The target is an AAA family ATPase from Eubacteriales, or possibly one domain of it.

Target sequence: MKLVILTGPYAVGKMTVGQALERRTGLRLFHNHESLEPLLHLFPDRPDIWGPLSNQFRWQVFDAFSQTDAAGLIFTYMWAFDVPEDRAYIGRLRALFEGRGAPVYLVELAADRAVRLVRNRSENRLLHKPSKRDLRQSEVLFCQLEGAHRLNSLPGEIDWPHYLQLDNTDLSPEEAAARICETFAL

The binder is a three-helix miniprotein of 63 residues that starts as: MDKKVIDLLEELEKKSGKSKTKNVFKWLKKEIEEESKKGTKESQKIIMRLIRWFLDFLDYLLD

Here is the predicted structure of the unmutated complex.
């Protein structure tokens, strides 16, 4: 049993790197979209419903999965390092898996803002979701999102025994997954 | 940091093309504003939960 946590800002490729890592390792991907998407279909404008339910579902999955003999879990999480509750959340998740004898690996993805802006535009064109397109294509709004929360760690802030900060500016999802596997002998 | 998030939610509400996405940002902004006025430790816990739901929704929309 292993846990891999993929963190990083929006449009850094957490889901696509997670998918590539799942294919390469056989660890099972559980990305944020899987806990939210069914609830957003039922309750699209009720965050008072999908917020608590998505969180309860994620913790039930973590608890159940950590008790199996499965190879491991890949979880994606946009960690805001300026929000103490995010540190508490990730710390609780780590403690759950480590407390059951599972090593926990943290991969922090980073990429140049210019590259993330280009990735954001490309994905928006393919999705046919007008609200996502409007939000993703505004450079001013993207800069405001970056200024509201710190979505990458500062030097020395993460002192975990199994930690990699990976700049994927010039890497494909497959190349990023290969680097993660090489680093952690996955 | 509440004011930065409130200002951002206002901009996102304005920029949202779909009424349902717009309603999510409008609701979150209103709830964070109301809780911010209370100034209690319990209100701060509620605000942090609302911020987490906001971040989860952004991650869904933009990743």
């Amino acid at each position: 049993m292993k846990l891999v946590i993929l963190t990083g800002p929006y449009a850094v490729g957490k889901m696509t790197v997670g998918q590539a890592l799942e294919r390469r390792t056989g660890l099972r991907l559980f990305h944020n979209h899987e806990s939210l998407e069914p609830l957003l279909h039922l309750f699209p404008d009720r965050p008072d419903i999908w917020g608590p339910l998505s969180n309860q579902f994620r913790w039930q999955v973590f608890d159940a999965f950590s008790q199996t003999d499965a190879a491991g879990l890949i979880f994606t999480y946009m960690w805001a390092f300026d929000v103490p509750e995010d540190r508490a959340y990730i710390g609780r998740l780590r403690a759950l898996f480590e407390g059951r004898g599972a090593p926990v690996y943290l991969v922090e993805l980073a990429a140049d803002r210019a590259v993330r802006l280009v990735r954001n535009r490309s994905e928006n064109r393919l999705l046919h979701k007008p609200s996502k397109r409007d939000l993703r294509q505004s450079e001013v709004l993207f800069c405001q999102l970056e200024g509201a929360h710190r979505l990458n760690s500062l030097p020395g802030e993460i002192d975990w025994p199994h930690y990699l900060q990976l700049d994927n500016t010039d890497l494909s999802p497959e190349e990023a997954a290969a680097r993660i596997c090489e680093t952690f002998a996955l | 940091m509440d004011k930065k998030v409130i200002d951002l939610l206002e901009e996102l509400e304005k920029k949202s093309g779909k009424s349902k996405t717009k309603n999510v940002f409008k609701w979150l902004k209103k709830e964070i504003e109301e809780e911010s006025k209370k100034g209690t430790k319990e209100s701060q816990k509620i605000i942090m939960r609302l911020i987490r739901w906001f971040l989860d929704f952004l991650d869904y929309l933009l990743d």

The site on the target combines nonpolar residues, including Leu40, Trp50, Met78 and Leu141, with charged ones, including Lys14, Arg58 and Asp86. Nothing here is measured: every structure and every effect on binding is a model's prediction. Each candidate edits the working design, the best binder so far, and is compared with it.

Q: Binder Lys15 grazes target Leu141, Tyr60 lies against target His33, Glu37 and Leu40, and Leu62 meets target Tyr10. Do p.Lys15Arg, p.Tyr60Val and p.Leu62Phe make a stronger or weaker predicted binder?

A: A weaker one. The binder docks differently, with Val60 on target Met15, His31 and His33, and Phe62 on target Arg125 and Leu126. Valine may be too short to replace the tyrosine ring, but no edit is isolated. The starting design stays.

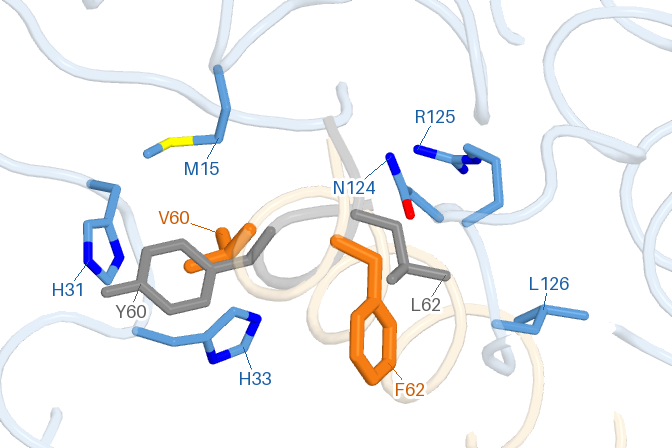
p.Tyr60Val and p.Leu62Phe near target His33 and Arg125, with old side chains overlaid in gray, new ones in orange and target residues in blue. Each close-up shows one of several predicted models, with close polar atoms joined by dashes; a bond that most other predictions lack is treated as absent in the text.

Q: Binder Glu11 brushes target Leu141 and Gln144, Lys20 rests on target Pro44 and Asp45, and Asp63 forms a salt bridge with target Lys14. Are p.Glu11Val, p.Lys20Ala and p.Asp63Ser expected to enhance or reduce affinity?

A: To reduce it. In a different pose, Ala20 meets target Leu40 and Ser63 meets target Met15. Losing the terminal salt bridge may contribute, though the edits cannot be separated. None is kept.

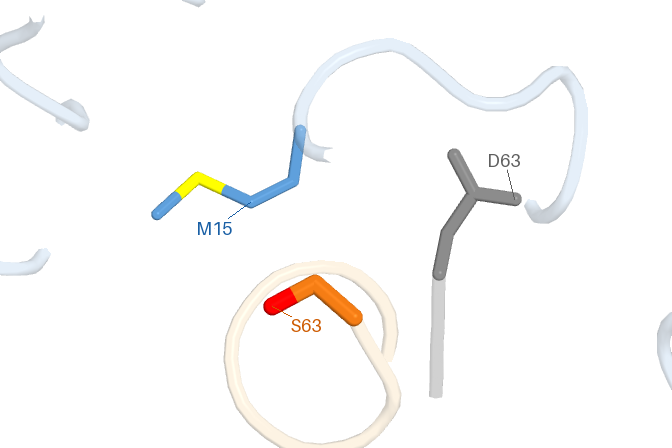
p.Asp63Ser beside target Met15, with the old binder overlaid.

Q: Binder Met48 leans on target Glu85. May I ask whether p.Met48Leu is bad news for predicted binding?

A: Yes, it is, and it is dropped. The pose shifts, Leu48 contacts target His149, and binder Lys20 and Val24 leave target Asp45. Branched leucine perhaps fits the original position less easily than flexible methionine.

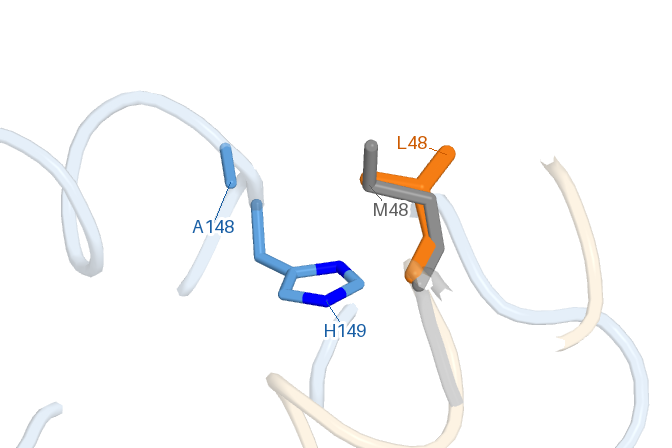
p.Met48Leu near target Ala148 and His149, with the old binder overlaid.

Q: Binder Asp56 and Asp59 pair with target Arg58 and Lys14, respectively, and Leu61 touches target Lys132 and Arg136. Is modelled binding worse or better with p.Asp56Gly, p.Asp59Asn and p.Leu61Phe?

A: Much worse, so the working design stands. The binder reorients, with Gly56 and Asn59 scarcely reaching the target and Phe61 on target Leu36, Glu37 and Leu40. Removing the acids and putting glycine in a helix are both plausible causes.

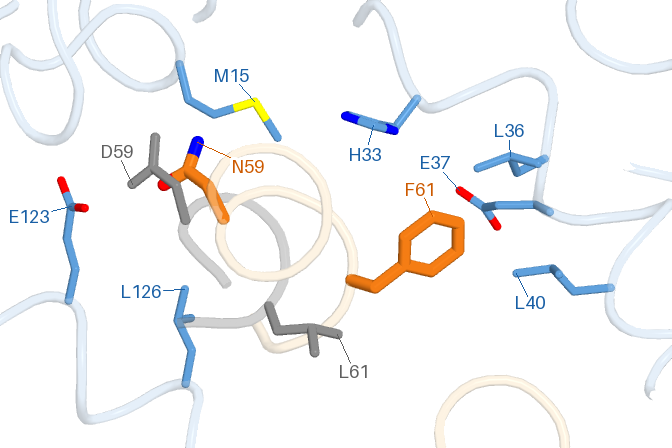
p.Asp59Asn and p.Leu61Phe near target Met15, Leu36 and Leu40, with the old binder overlaid.

Q: Binder Arg52 bonds to target Tyr77, Asp86 and the Met78 backbone, Tyr60 covers target His33 and Leu40, and Leu62 touches target Tyr10. Briefly: p.Arg52Gln, p.Tyr60Asn, p.Leu62Ile and predicted binding?

A: They impair it severely and are discarded. No reliable pose emerges, so new contacts cannot be read. Lost charge and lost aromatic surface could each matter.

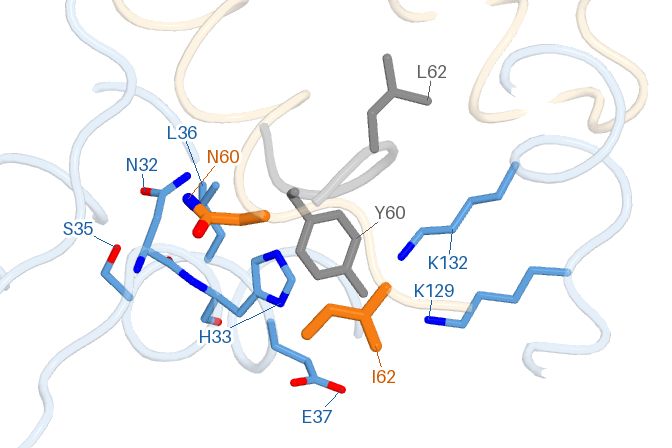
p.Tyr60Asn and p.Leu62Ile, laid onto the earlier pose near target His33, Glu37 and Lys132.

Q: Binder Glu11 only skims target Leu141 and Gln144. Would the p.Glu11Ala variant be expected to bind better or worse than the working design?

A: Better, and it becomes the working design. Ala11 still grazes target Gln144, and binder Met1 gains contact with target His149. The contacts explain little; alanine may favor the helix while removing an unpaired charge.

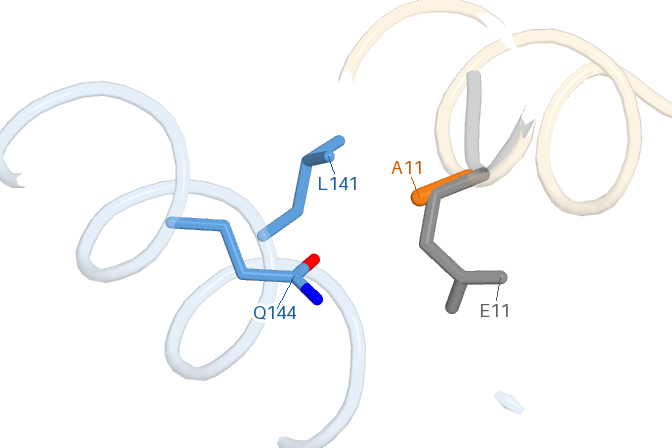
p.Glu11Ala beside target Leu141 and Gln144.

Q: Binder Leu62 sits against target Tyr10. Which describes p.Leu62Phe alone: a stronger predicted binder or a weaker one?

A: Neither; it is about equivalent and is not adopted. Phe62 keeps target Tyr10 and reaches target Asn124, Leu126 and Leu145. There seems to be room for a ring, but extra contacts need not bring a gain.

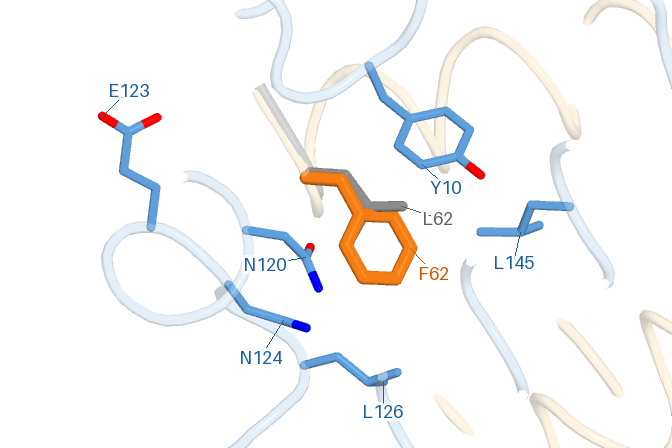
p.Leu62Phe among target Tyr10, Asn124, Leu126 and Leu145.

Q: Binder Lys15 now rests on target Leu141, while Lys18, in a loop, has no lasting contact. Are p.Lys15Met and p.Lys18Asn expected to enhance or reduce affinity?

A: To enhance it, and both join the working design. Met15 stays on target Leu141, and Asn18 remains free of the target. An uncharged chain may suit the leucine, and asparagine may suit the loop; either could be responsible.

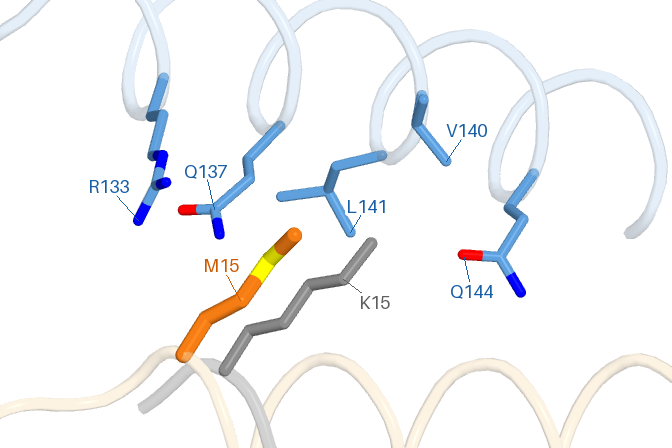
p.Lys15Met near target Gln137, Val140 and Leu141.

Q: Binder Asp56 makes a salt bridge with target Arg58. Is p.Asp56Glu bad news for modelled binding?

A: Neither good nor bad, so Asp56 stays. Glu56 preserves the bridge and adds a hydrogen bond to target Asn32. This spot appears to accept an acid of either length.

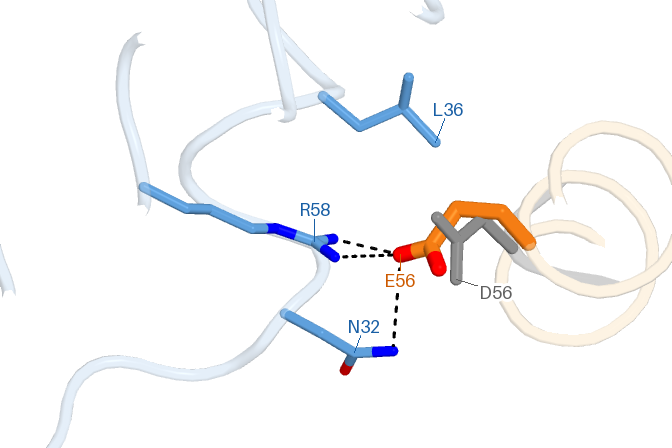
p.Asp56Glu near target Asn32, Leu36 and Arg58.

Q: Binder Met15 touches target Leu141, Phe57 nestles against target Leu40 and Trp50, and Leu62 meets target Tyr10. Is predicted binding worse or better with p.Met15Leu, p.Phe57Leu and p.Leu62Ala?

A: Worse, and none is retained. Leu15 touches more of the target and Ala62 keeps target Tyr10, but Leu57 loses target Leu40. Smaller side chains at 57 and 62 may fill the interface less well, though the blame cannot be assigned.

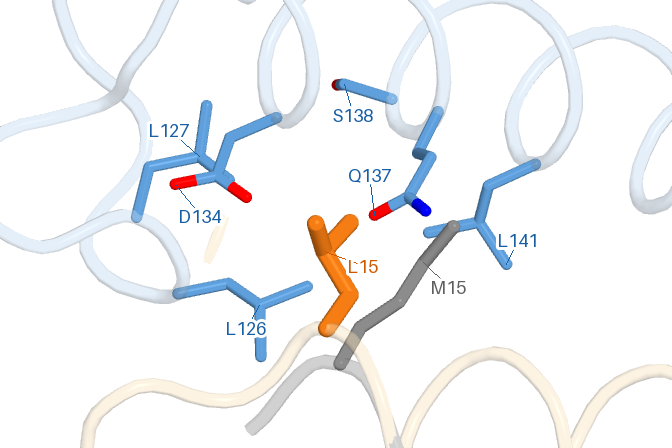
p.Met15Leu near target Leu127, Asp134, Gln137 and Leu141.

Q: Binder Lys20 lies on target Pro44 and forms a salt bridge with target Asp45. Briefly: p.Lys20Arg and predicted binding?

A: No real effect, so Lys20 stays. Arg20 keeps target Pro44 but loses the bridge, while binder Tyr60 picks up target Arg125. The bridge may be dispensable, or its loss may be offset.

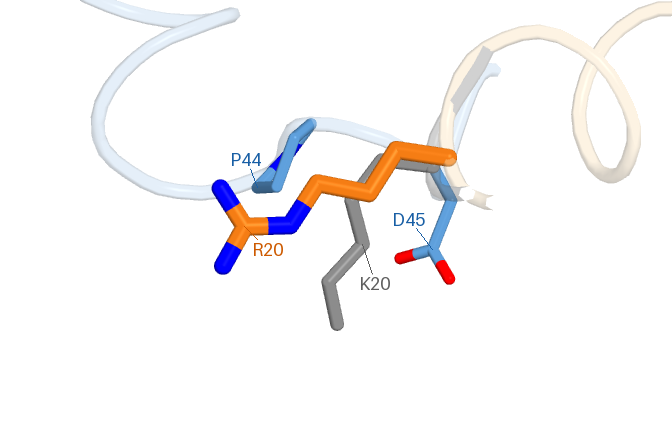
p.Lys20Arg beside target Pro44 and Asp45.

Q: Binder Arg52 hydrogen-bonds to target Tyr77 and the Met78 backbone, and pairs with target Asp86. Would p.Arg52Ser be expected to bind better or worse than the working design?

A: Far worse, with no dependable pose, and it is rejected. Serine has neither arginine's reach nor its charge. This lone edit suggests that Arg52 anchors the complex, consistent with the earlier candidate carrying Gln52.

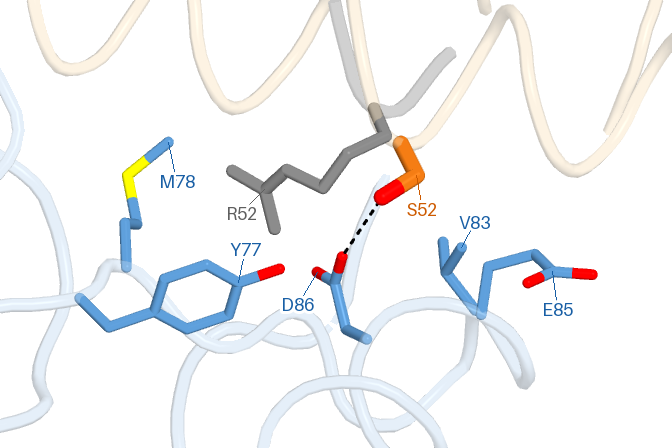
p.Arg52Ser near target Tyr77, Met78 and Asp86.

Q: Binder Asp59 pairs with target Lys14 and touches target Met78. Does p.Asp59Met give a stronger or weaker predicted binder?

A: A weaker one, so Asp59 stays. Met59 fits against target Lys14, Asn32, Tyr77 and Met78, but cannot form the salt bridge. Nonpolar contact apparently does not make up for leaving that lysine without this partner.

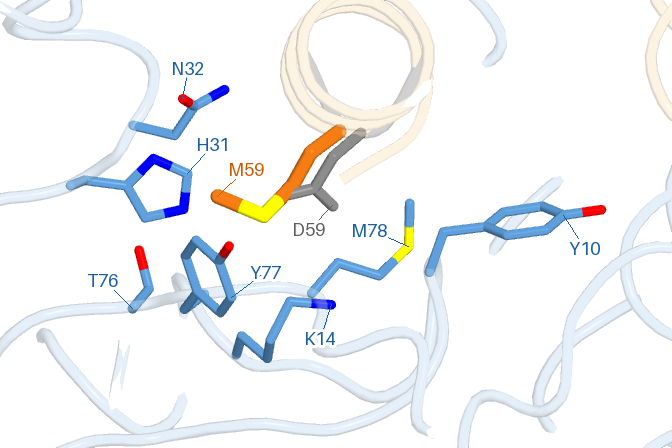
p.Asp59Met among target Lys14, Asn32, Tyr77 and Met78.

Q: Binder Val5 brushes target His149, Lys29 has no persistent contact, and Phe57 rests on target Leu40 and Trp50. Are p.Val5Thr, p.Lys29Arg and p.Phe57Tyr expected to enhance or reduce affinity?

A: To enhance it, and all three enter the working design. Thr5 hydrogen-bonds to target His149, Tyr57 keeps the ring's contacts, and Arg29 stays clear of the target. Binder Leu28 also gains target Pro47. Threonine's hydroxyl is a plausible contributor, but the credit belongs to the set.

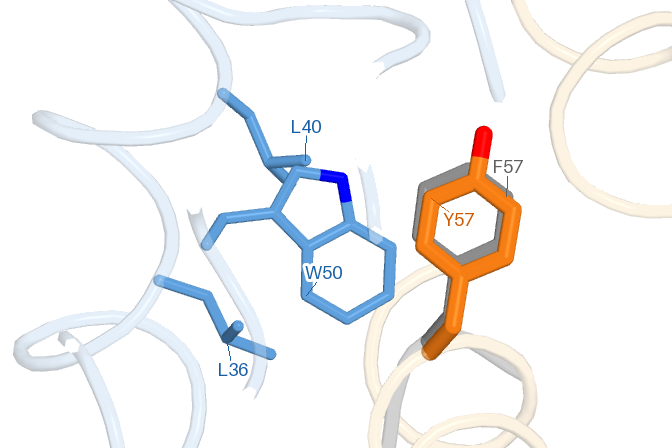
p.Phe57Tyr near target Leu36, Leu40 and Trp50.

Q: Binder Lys4 touches target Ala148, Leu12 touches target Leu141, and Leu62 lies on target Tyr10 and Leu141. Are p.Lys4Leu, p.Leu12Ile and p.Leu62Glu bad news for predicted binding?

A: Yes, very bad, and all are dropped. The pose changes: Leu4 meets target Gln137, Ile12 leaves target Leu141, and Glu62 moves to target Asn124 and Arg125. A charge probably suits Leu62's nonpolar surroundings poorly, though the other edits may contribute.

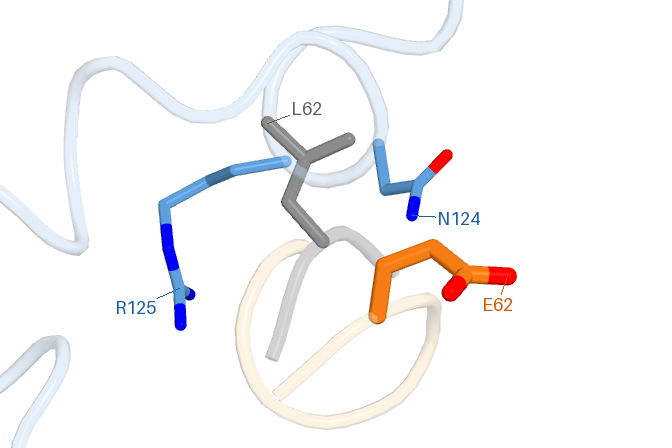
p.Leu62Glu near target Asn124 and Arg125, with the old binder overlaid.

Q: Binder Val24 contacts target Asp45, Pro47 and Trp50, while Trp53 lies across target Pro47, Gly51 and Pro52. Is modelled binding worse or better with p.Val24Ala and p.Trp53Leu?

A: Much worse, so neither is kept. Ala24 retains only target Pro47, Leu53 touches target Trp50 but loses Pro52, and binder Asn23 lets go of target Asp45. Shrinking both side chains likely leaves this patch poorly covered.

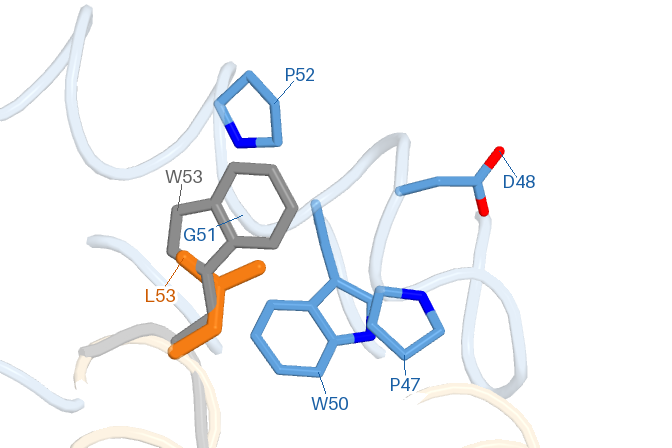
p.Trp53Leu near target Pro47, Trp50, Gly51 and Pro52.

Q: Binder Ser16 sits in a loop without a steady contact, and Leu62 touches target Tyr10 and Leu141. Briefly: p.Ser16Phe, p.Leu62Val and predicted binding?

A: They impair it and are set aside. Phe16 finds no stable partner, and Val62 keeps target Tyr10 but trades Leu141 for Asn124. Valine's shorter reach or a bulky ring in the loop could be responsible.

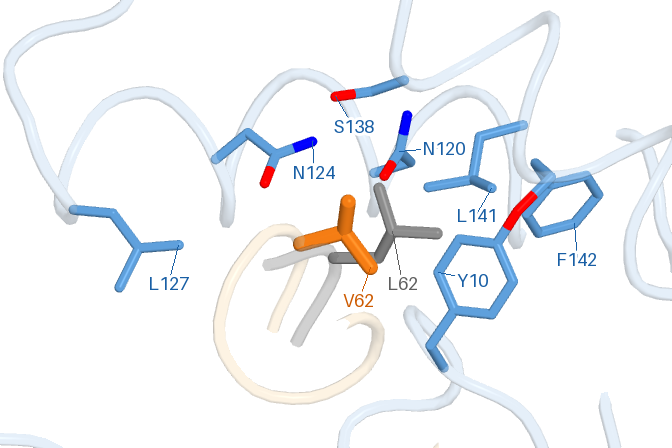
p.Leu62Val near target Tyr10, Asn124 and Leu141.

The best design overall carries p.Val5Thr, p.Glu11Ala, p.Lys15Met, p.Lys18Asn, p.Lys29Arg and p.Phe57Tyr. It is predicted to bind far better than the start, with a confidently modelled interface.

Final sequence: MDKKTIDLLEALEKMSGNSKTKNVFKWLRKEIEEESKKGTKESQKIIMRLIRWFLDYLDYLLD

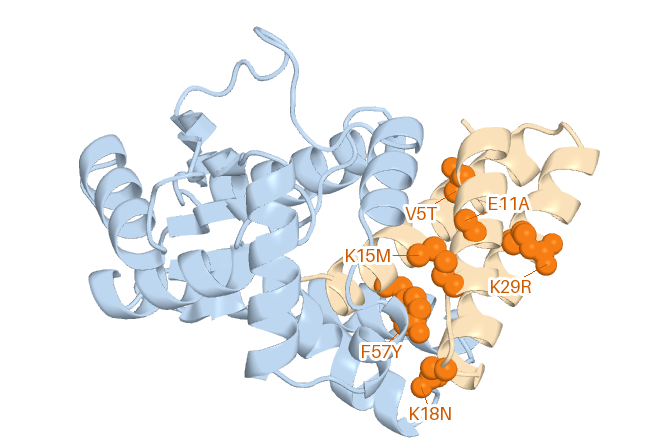
The final complex, with the target pale blue, the binder pale orange and side chains that differ from the start as orange spheres.

For this target, the predictions favor a third helix with complementary charges: Arg52 for target Tyr77, Met78 and Asp86, Asp59 for target Lys14, and either acid at 56 for target Arg58. Single edits support Arg52 most strongly, and also favor methionine over leucine at 48.

Around those charges, they favor ample nonpolar surface: binder Val24 and Trp53 over the target's Pro47 patch, an aromatic ring at 57 against target Leu40 and Trp50, Tyr60 beside target His33, and leucine or phenylalanine at 62 against target Tyr10. On the first helix, they favor Ala11, along with Met15 near target Leu141 and Thr5 at target His149. Apart from Ala11 and the tolerance for Phe62, these preferences rest on combined edits and are less certain.

The changes to avoid, by these predictions, are removing the charge at binder position 52 or 59, shrinking the large interface side chains and, more tentatively, putting an acid at 62. Added contacts alone are a poor guide when they cost a well-matched charge.